# Designing a minibinder for a Bacillus transition state regulator

The target is a transition state regulator from Bacillus, or possibly one domain of it. Its site combines largely hydrophobic strands with helices and loops, and includes several charged side chains.

Target sequence: MKSLGLVRKVDDLGRVVLPKELRDVLNIKHKDSIEIFREDEMIILRKYKPEGCIITGESSGQIMSLSGGIKLSYEGAEIISQEIKDKLKNGSLG

Starting binder, 92 residues: HLGVTAVARGGEVTIRAPPYLLALFDRMVAAWQRAVAIGNRRLERRAANNIFEYAAILTMYGRGKISAREFLRRVDEEDRIYRRIARELRRQ

The two are predicted to dock like this:
């Protein structure tokens, strides 16, 4: 799957008709962005993930960078750290 | 019916379309890439808007939200916008 490098915020798409059904399916809100891909016989529209915390979506404040390009805010790190601890303690990785 | 489908799943929409509709999309992308390459921000924004509007039209039709007649009218409108952008790019 190849990104075209074309990302637009919903506000910047004010001239573009994004029907409510499309916004609902993509879970698009006012500040979100849409990314578009082209592959084979397909065009793919996907909600663009912010560069901020992968858990909370925060892009301001202290943001840590981890292996694999993962970014977490302090709050996001607390959330996922606890979840990881719980899964490891219970031996559940599924 | 015109060979366009749009499947929504897991925060993503996948559009499938026949070659002539994909060819128009590919031309719009090429125009956008050209506008980026020459550094023309106004044409770049217009070309990007053209692409997203066209994708939205394909999605609405593929999901049964607009008629074939309305779909073809809107595709023609975006094709005219593309042709205008392409003409302006040639003048650069």

All structures and binding effects here are computed rather than measured, and could be mistaken. Each mutant is made from, and compared with, the incumbent, the best design so far. Residues belong to the binder unless marked as the target's.

## Mutant 1

What do V13L and A37S do?

Result: Predicted affinity is about unchanged. On strand 2, V13 contacts target L26 and forms a backbone hydrogen bond with target L45. Leucine keeps both interactions and adds packing against target V25 and L45. Position 37, on helix 1, has no lasting contact either way. Neither replacement is kept.

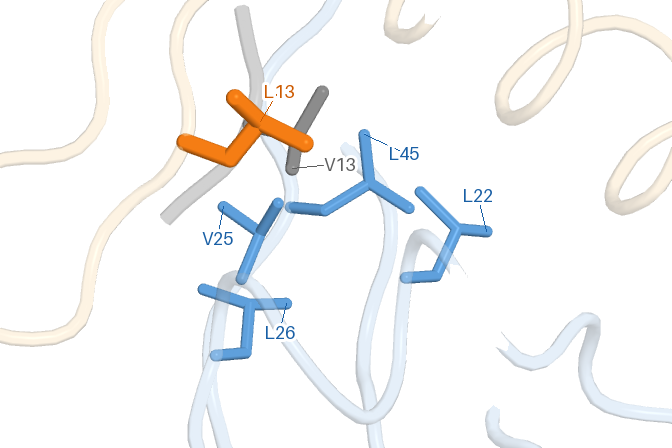
V13L with target L22, V25, L26 and L45; the old side chain is gray, the new one orange and the target blue. The close-ups each come from a single predicted structure, whose polar contacts are dashed; the text follows the consensus of the predictions, so the two can differ.

## Mutant 2

What if V13L comes with N49D?

Result: Computed binding holds level. Leucine behaves as before. On helix 2, N49 only grazes the target, whereas D49 forms a salt bridge with target R8. Meanwhile F52 loses target V16. The starting design remains the incumbent.

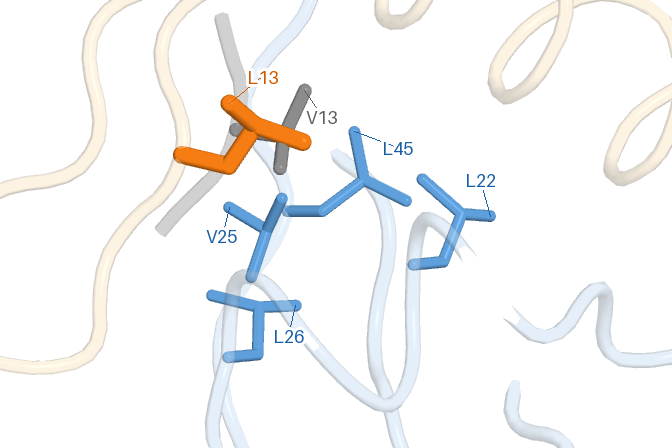
V13L beside target L22, V25, L26 and L45.

## Mutant 3

How do I15L and A56F fare?

Result: The mutant is predicted to bind more tightly and becomes the incumbent. On strand 2, L15 preserves isoleucine's packing and backbone hydrogen bond with target I43. On helix 2, A56 has no stable contact, but F56 reaches target L13, V16, L18, P19, L22 and I34. Filling this hydrophobic pocket probably explains the gain, though neither replacement is tested alone.

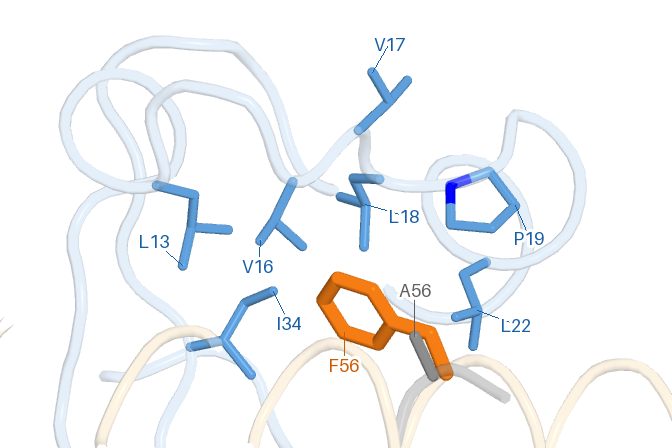
A56F among target L13, V16, L18, P19, L22 and I34.

## Mutant 4

What follows from E12I, T14M and R63K?

Result: Predicted affinity falls sharply, and no reliable complex emerges. In the incumbent, E12 on strand 2 and R63 on helix 2 form salt bridges with target R46 and E21 respectively, while T14 touches target M42. Isoleucine cannot keep the first bridge, but the cause is not isolated.

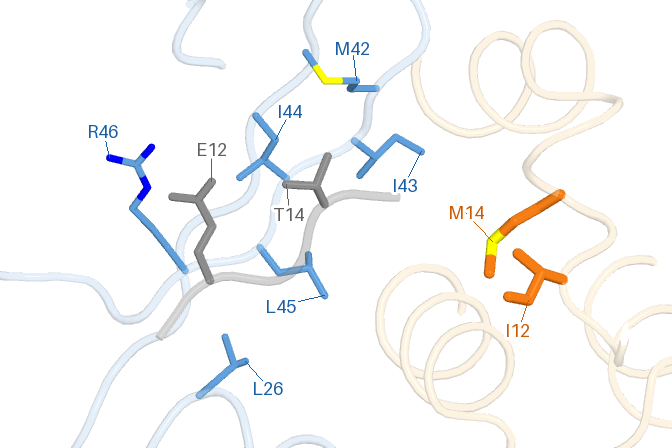
E12I and T14M, overlaid on the incumbent's pose, near target M42, I44 and R46.

## Mutant 5

What do L22D, F25W and W32M do on helix 1?

Result: They are strongly disfavored by the calculation, which cannot place the binder with confidence. The incumbent's L22 and F25 lie against target R38 and I43, and W32 against target L6. Adding charge and reshaping these hydrophobic side chains may spoil their fit.

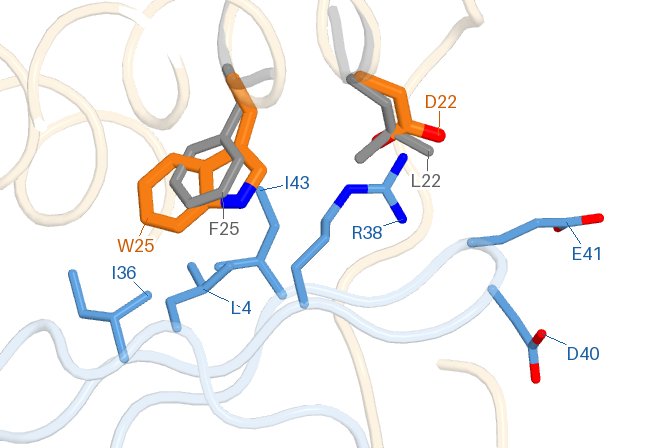
F25W and L22D, overlaid on the incumbent's pose, near target I36, R38, E41 and I43.

## Mutant 6

How do H1N and E12Y affect the complex?

Result: Predicted stability is about the same, so the incumbent stays. Position 1 makes no lasting contact. Y12 gives up the salt bridge but still rests on target I44 and R46, suggesting that this position needs no charge. Elsewhere, V13 gains target L22 and A55 loses target L45.

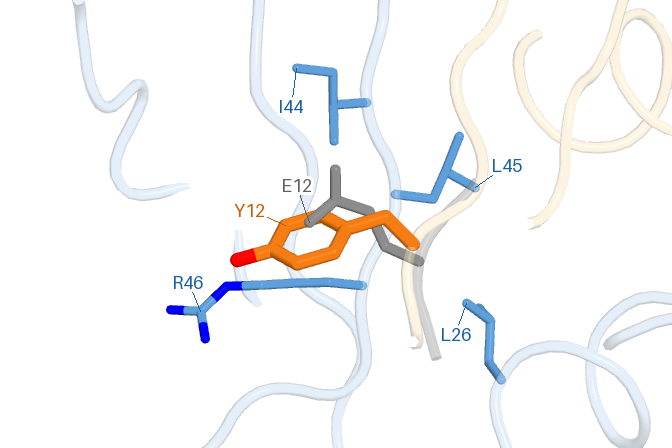
E12Y beside target I44 and R46.

## Mutant 7

What happens with Q33R and K65E?

Result: Computed binding goes down steeply, leaving no trustworthy pose. In the incumbent, Q33 on helix 1 has no regular partner, and K65, in a loop, touches target E21. These contacts do not explain so large a loss.

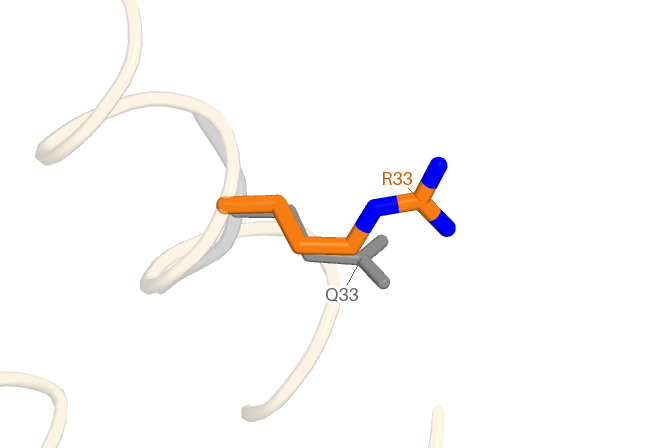
Q33R, overlaid on the incumbent's pose, with no target residue close enough to draw.

## Mutant 8

What is the effect of F25V and F56I?

Result: The pair is predicted to destabilize the complex greatly, and its geometry is uncertain. The incumbent's F25 covers target L4, I36, R38 and I43, while F56 fills the hydrophobic pocket. Smaller, branched side chains probably cannot span the same surfaces.

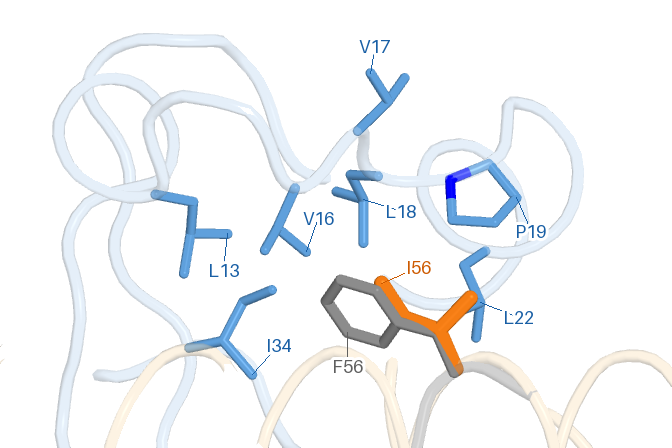
F56I, overlaid on the incumbent's pose, among target L13, V16, L18, P19, L22 and I34.

## Mutant 9

How do D26E and A48G fare?

Result: Predicted affinity falls a long way, with no dependable pose. The incumbent's D26, on helix 1, forms a salt bridge with target R38, and A48 grazes target L6 and R8. A longer acid could misalign the bridge, or glycine could loosen helix 2.

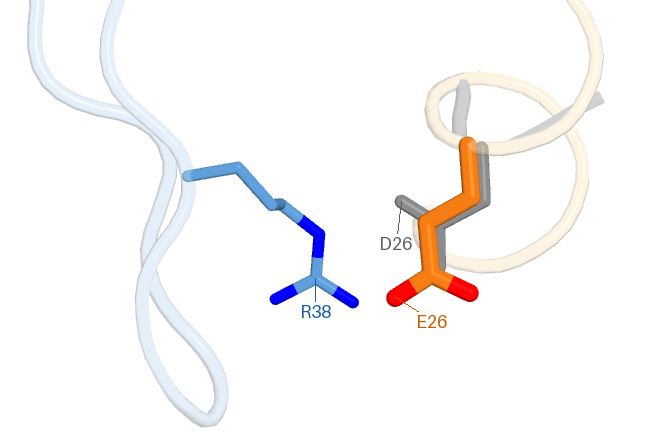
D26E, overlaid on the incumbent's pose, beside target R38.

## Mutant 10

What about L15Y and A48L?

Result: The mutant is predicted to bind far more weakly and cannot be reliably positioned. The incumbent's L15 pairs with target I43, and A48 sits close to target L6 and R8. Both replacements add bulk, so crowding is plausible at either place.

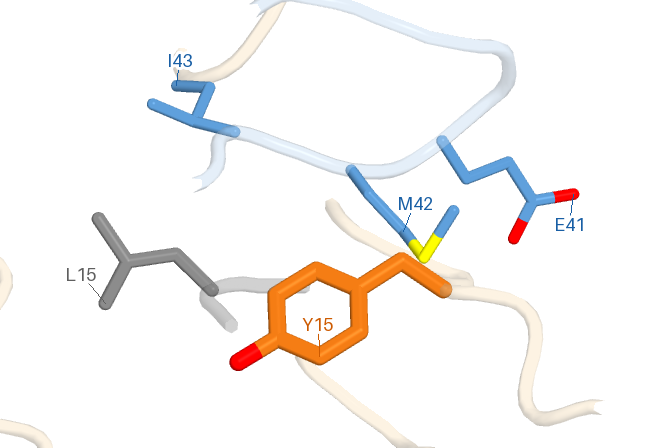
L15Y, overlaid on the incumbent's pose, near target E41, M42 and I43.

## Mutant 11

What do G11F and I51L do?

Result: Computed binding goes down heavily, and the arrangement is unresolved. The incumbent's G11, in a loop, skims target V25, L26 and L45 through K47, while I51 on helix 2 contacts target L6. The loop may need glycine's flexibility, or the helix contact may need isoleucine's shape.

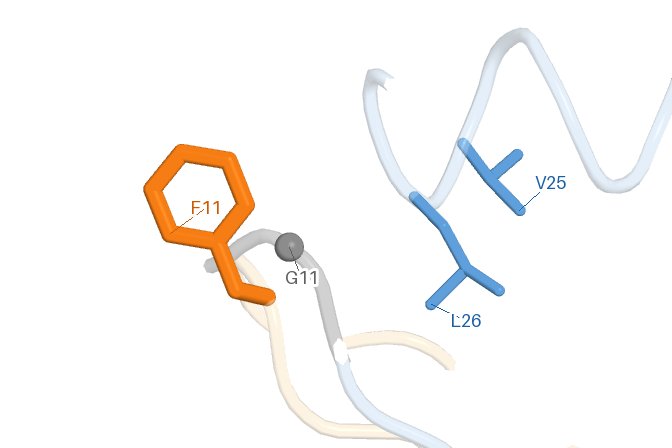
G11F, overlaid on the incumbent's pose, near target V25 and L26.

## Mutant 12

What happens when E12Y, V13L and K65E are combined?

Result: Predicted affinity rises, and all three are carried forward. Y12 loses the salt bridge but adds target M1 to its packing against target I44 and R46. The side chain at 13 shifts from target L26 to target E21, L22 and L45. Where K65 touches target E21, E65 lies against target P19 and K20 and hydrogen-bonds to the backbone of target K20 and E21.

An acid suits the exposed backbone amides at the start of a helix, which may help here. Yet each replacement has already appeared in a level or disfavored mutant, so context seems to matter.

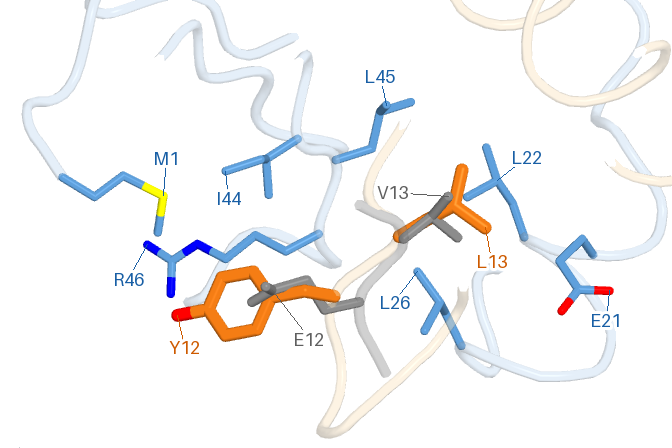
V13L and E12Y with target M1, E21, L22, I44, L45 and R46.

## Mutant 13

How do Y20R and N40S fare?

Result: The calculation shows no real preference, and neither is kept. Position 20 on helix 1 and position 40 in a loop lack persistent target contacts both before and after.

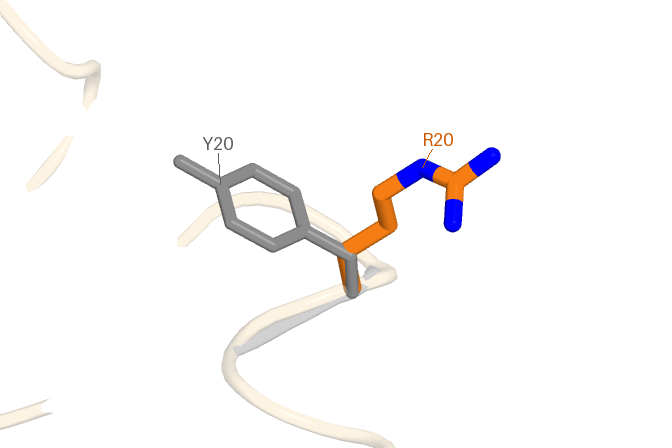
Y20R, with no target residue close enough to draw.

## Mutant 14

What if Y20R comes with Q33R?

Result: Predicted affinity stays level, and the incumbent stands. R20 remains off the interface, and R33, like glutamine, only brushes target L4. Arginine at 33 is thus tolerated here, so neither replacement in mutant 7 appears harmful in every setting.

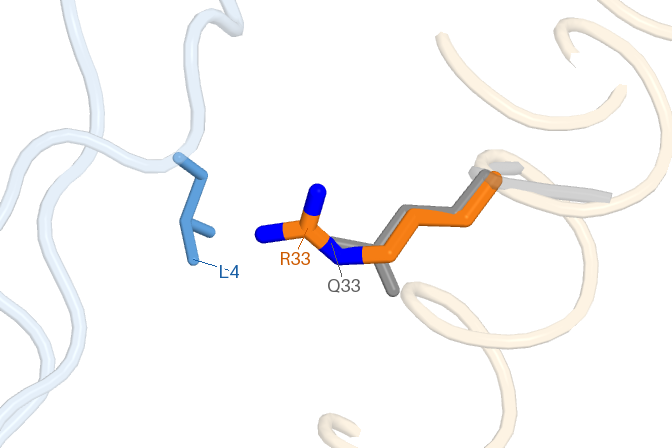
Q33R beside target L4.

## Mutant 15

What follows from A8K and E44Q?

Result: The mutant is predicted to bind more weakly. On strand 1, A8 contacts target E21, whereas K8 contacts target V25. On helix 2, Q44 loses glutamate's salt bridge with target R8. N49 gains a hydrogen bond to that arginine, perhaps a poor substitute for the charge pair, though A8K may also contribute.

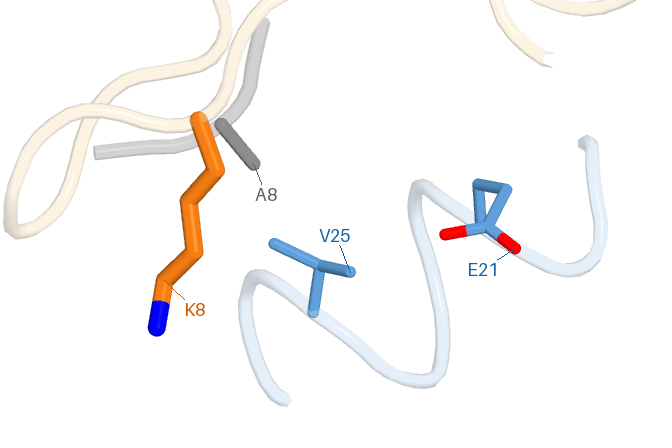
A8K beside target E21 and V25.

## Mutant 16

What do F25Y and D26G do?

Result: They are strongly disfavored by the calculation, which finds no convincing pose. Both original residues engage target R38. Glycine removes the salt bridge and may weaken helix 1, while tyrosine may push a hydroxyl toward the nonpolar target I36 and I43.

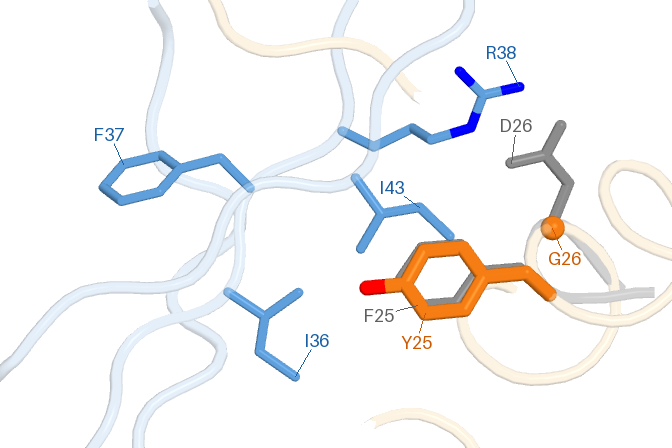
F25Y and D26G, overlaid on the incumbent's pose, near target I36, R38 and I43.

## Mutant 17

How do E53I and R63K on helix 2 fare?

Result: Computed binding goes up, and both are kept. I53 contacts target V16, as glutamate does, and K63 preserves the salt bridge with target E21. A55 also gains contact with target L45. Isoleucine is plausibly a better neighbor for valine than an acid is, but the two replacements are not separated.

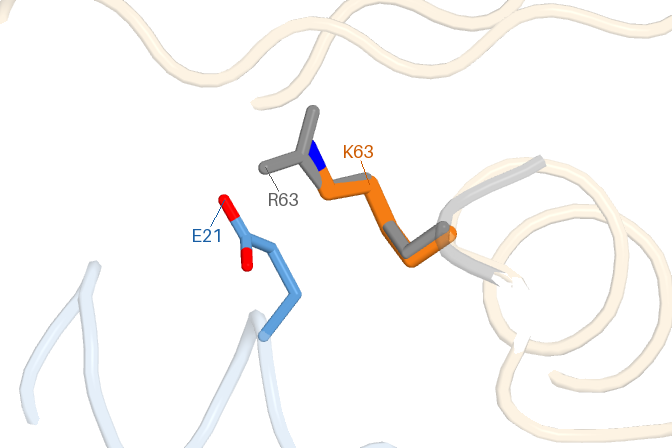
R63K beside target E21.

## Mutant 18

What is the effect of A8Y, F52I and T59V?

Result: Predicted affinity falls sharply. Y8 keeps target V25 and trades target E21 for target L26. On helix 2, V59 retains threonine's contact with target P19, while I52 loses the ring's contacts with target V7 and I34. That reduced reach is a likely cause, although the other replacements may contribute.

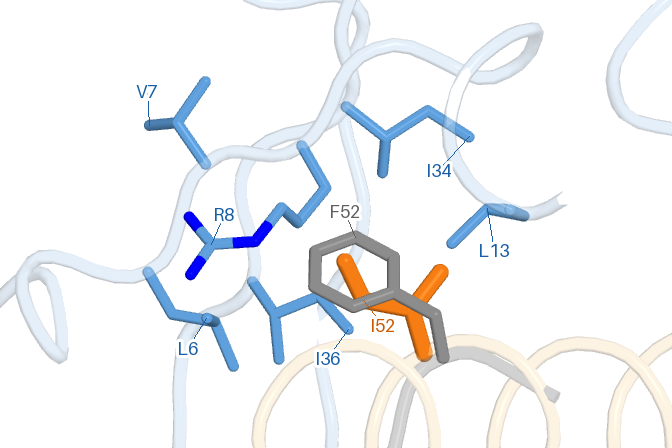
F52I among target L6, V7, R8, L13, I34 and I36.

## What this target wants

The best design is mutant 17, carrying E12Y, V13L, I15L, E53I, A56F, R63K and K65E. It is predicted to bind far more tightly than the start, with a confidently modelled interface.

Final sequence: HLGVTAVARGGYLTLRAPPYLLALFDRMVAAWQRAVAIGNRRLERRAANNIFIYAFILTMYGKGEISAREFLRRVDEEDRIYRRIARELRRQ

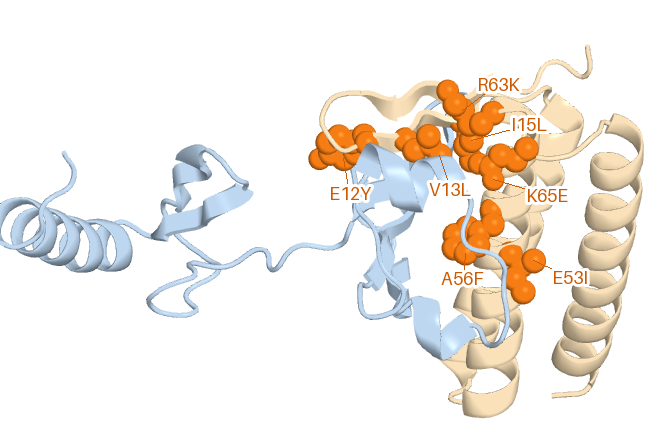
The final complex, with the target pale blue, the binder pale orange and side chains that differ from the start as orange spheres.

The predictions favor an aromatic core: F56 in the pocket around target L18 and L22, F52 across target L6, I34 and I36, and F25 against target I36 and I43. Alongside it, they favor leucines at 13 and 15, whose backbones pair with target L45 and I43, tyrosine at 12 over target I44 and R46, and a nonpolar residue at 53 beside target V16.

Around this core, the favored design places acids at 26 and 44 against target R38 and R8, a base at 63 against target E21, and glutamate at 65 against the backbone of target K20 and E21.

The calculation disfavors mutants that shrink the phenylalanines, remove the acids at 26 or 44, put glycine in the helices, charge position 22, or add bulk at 8, 11, 15 or 48. Each warning rests on combined replacements, so it is tentative for any single position.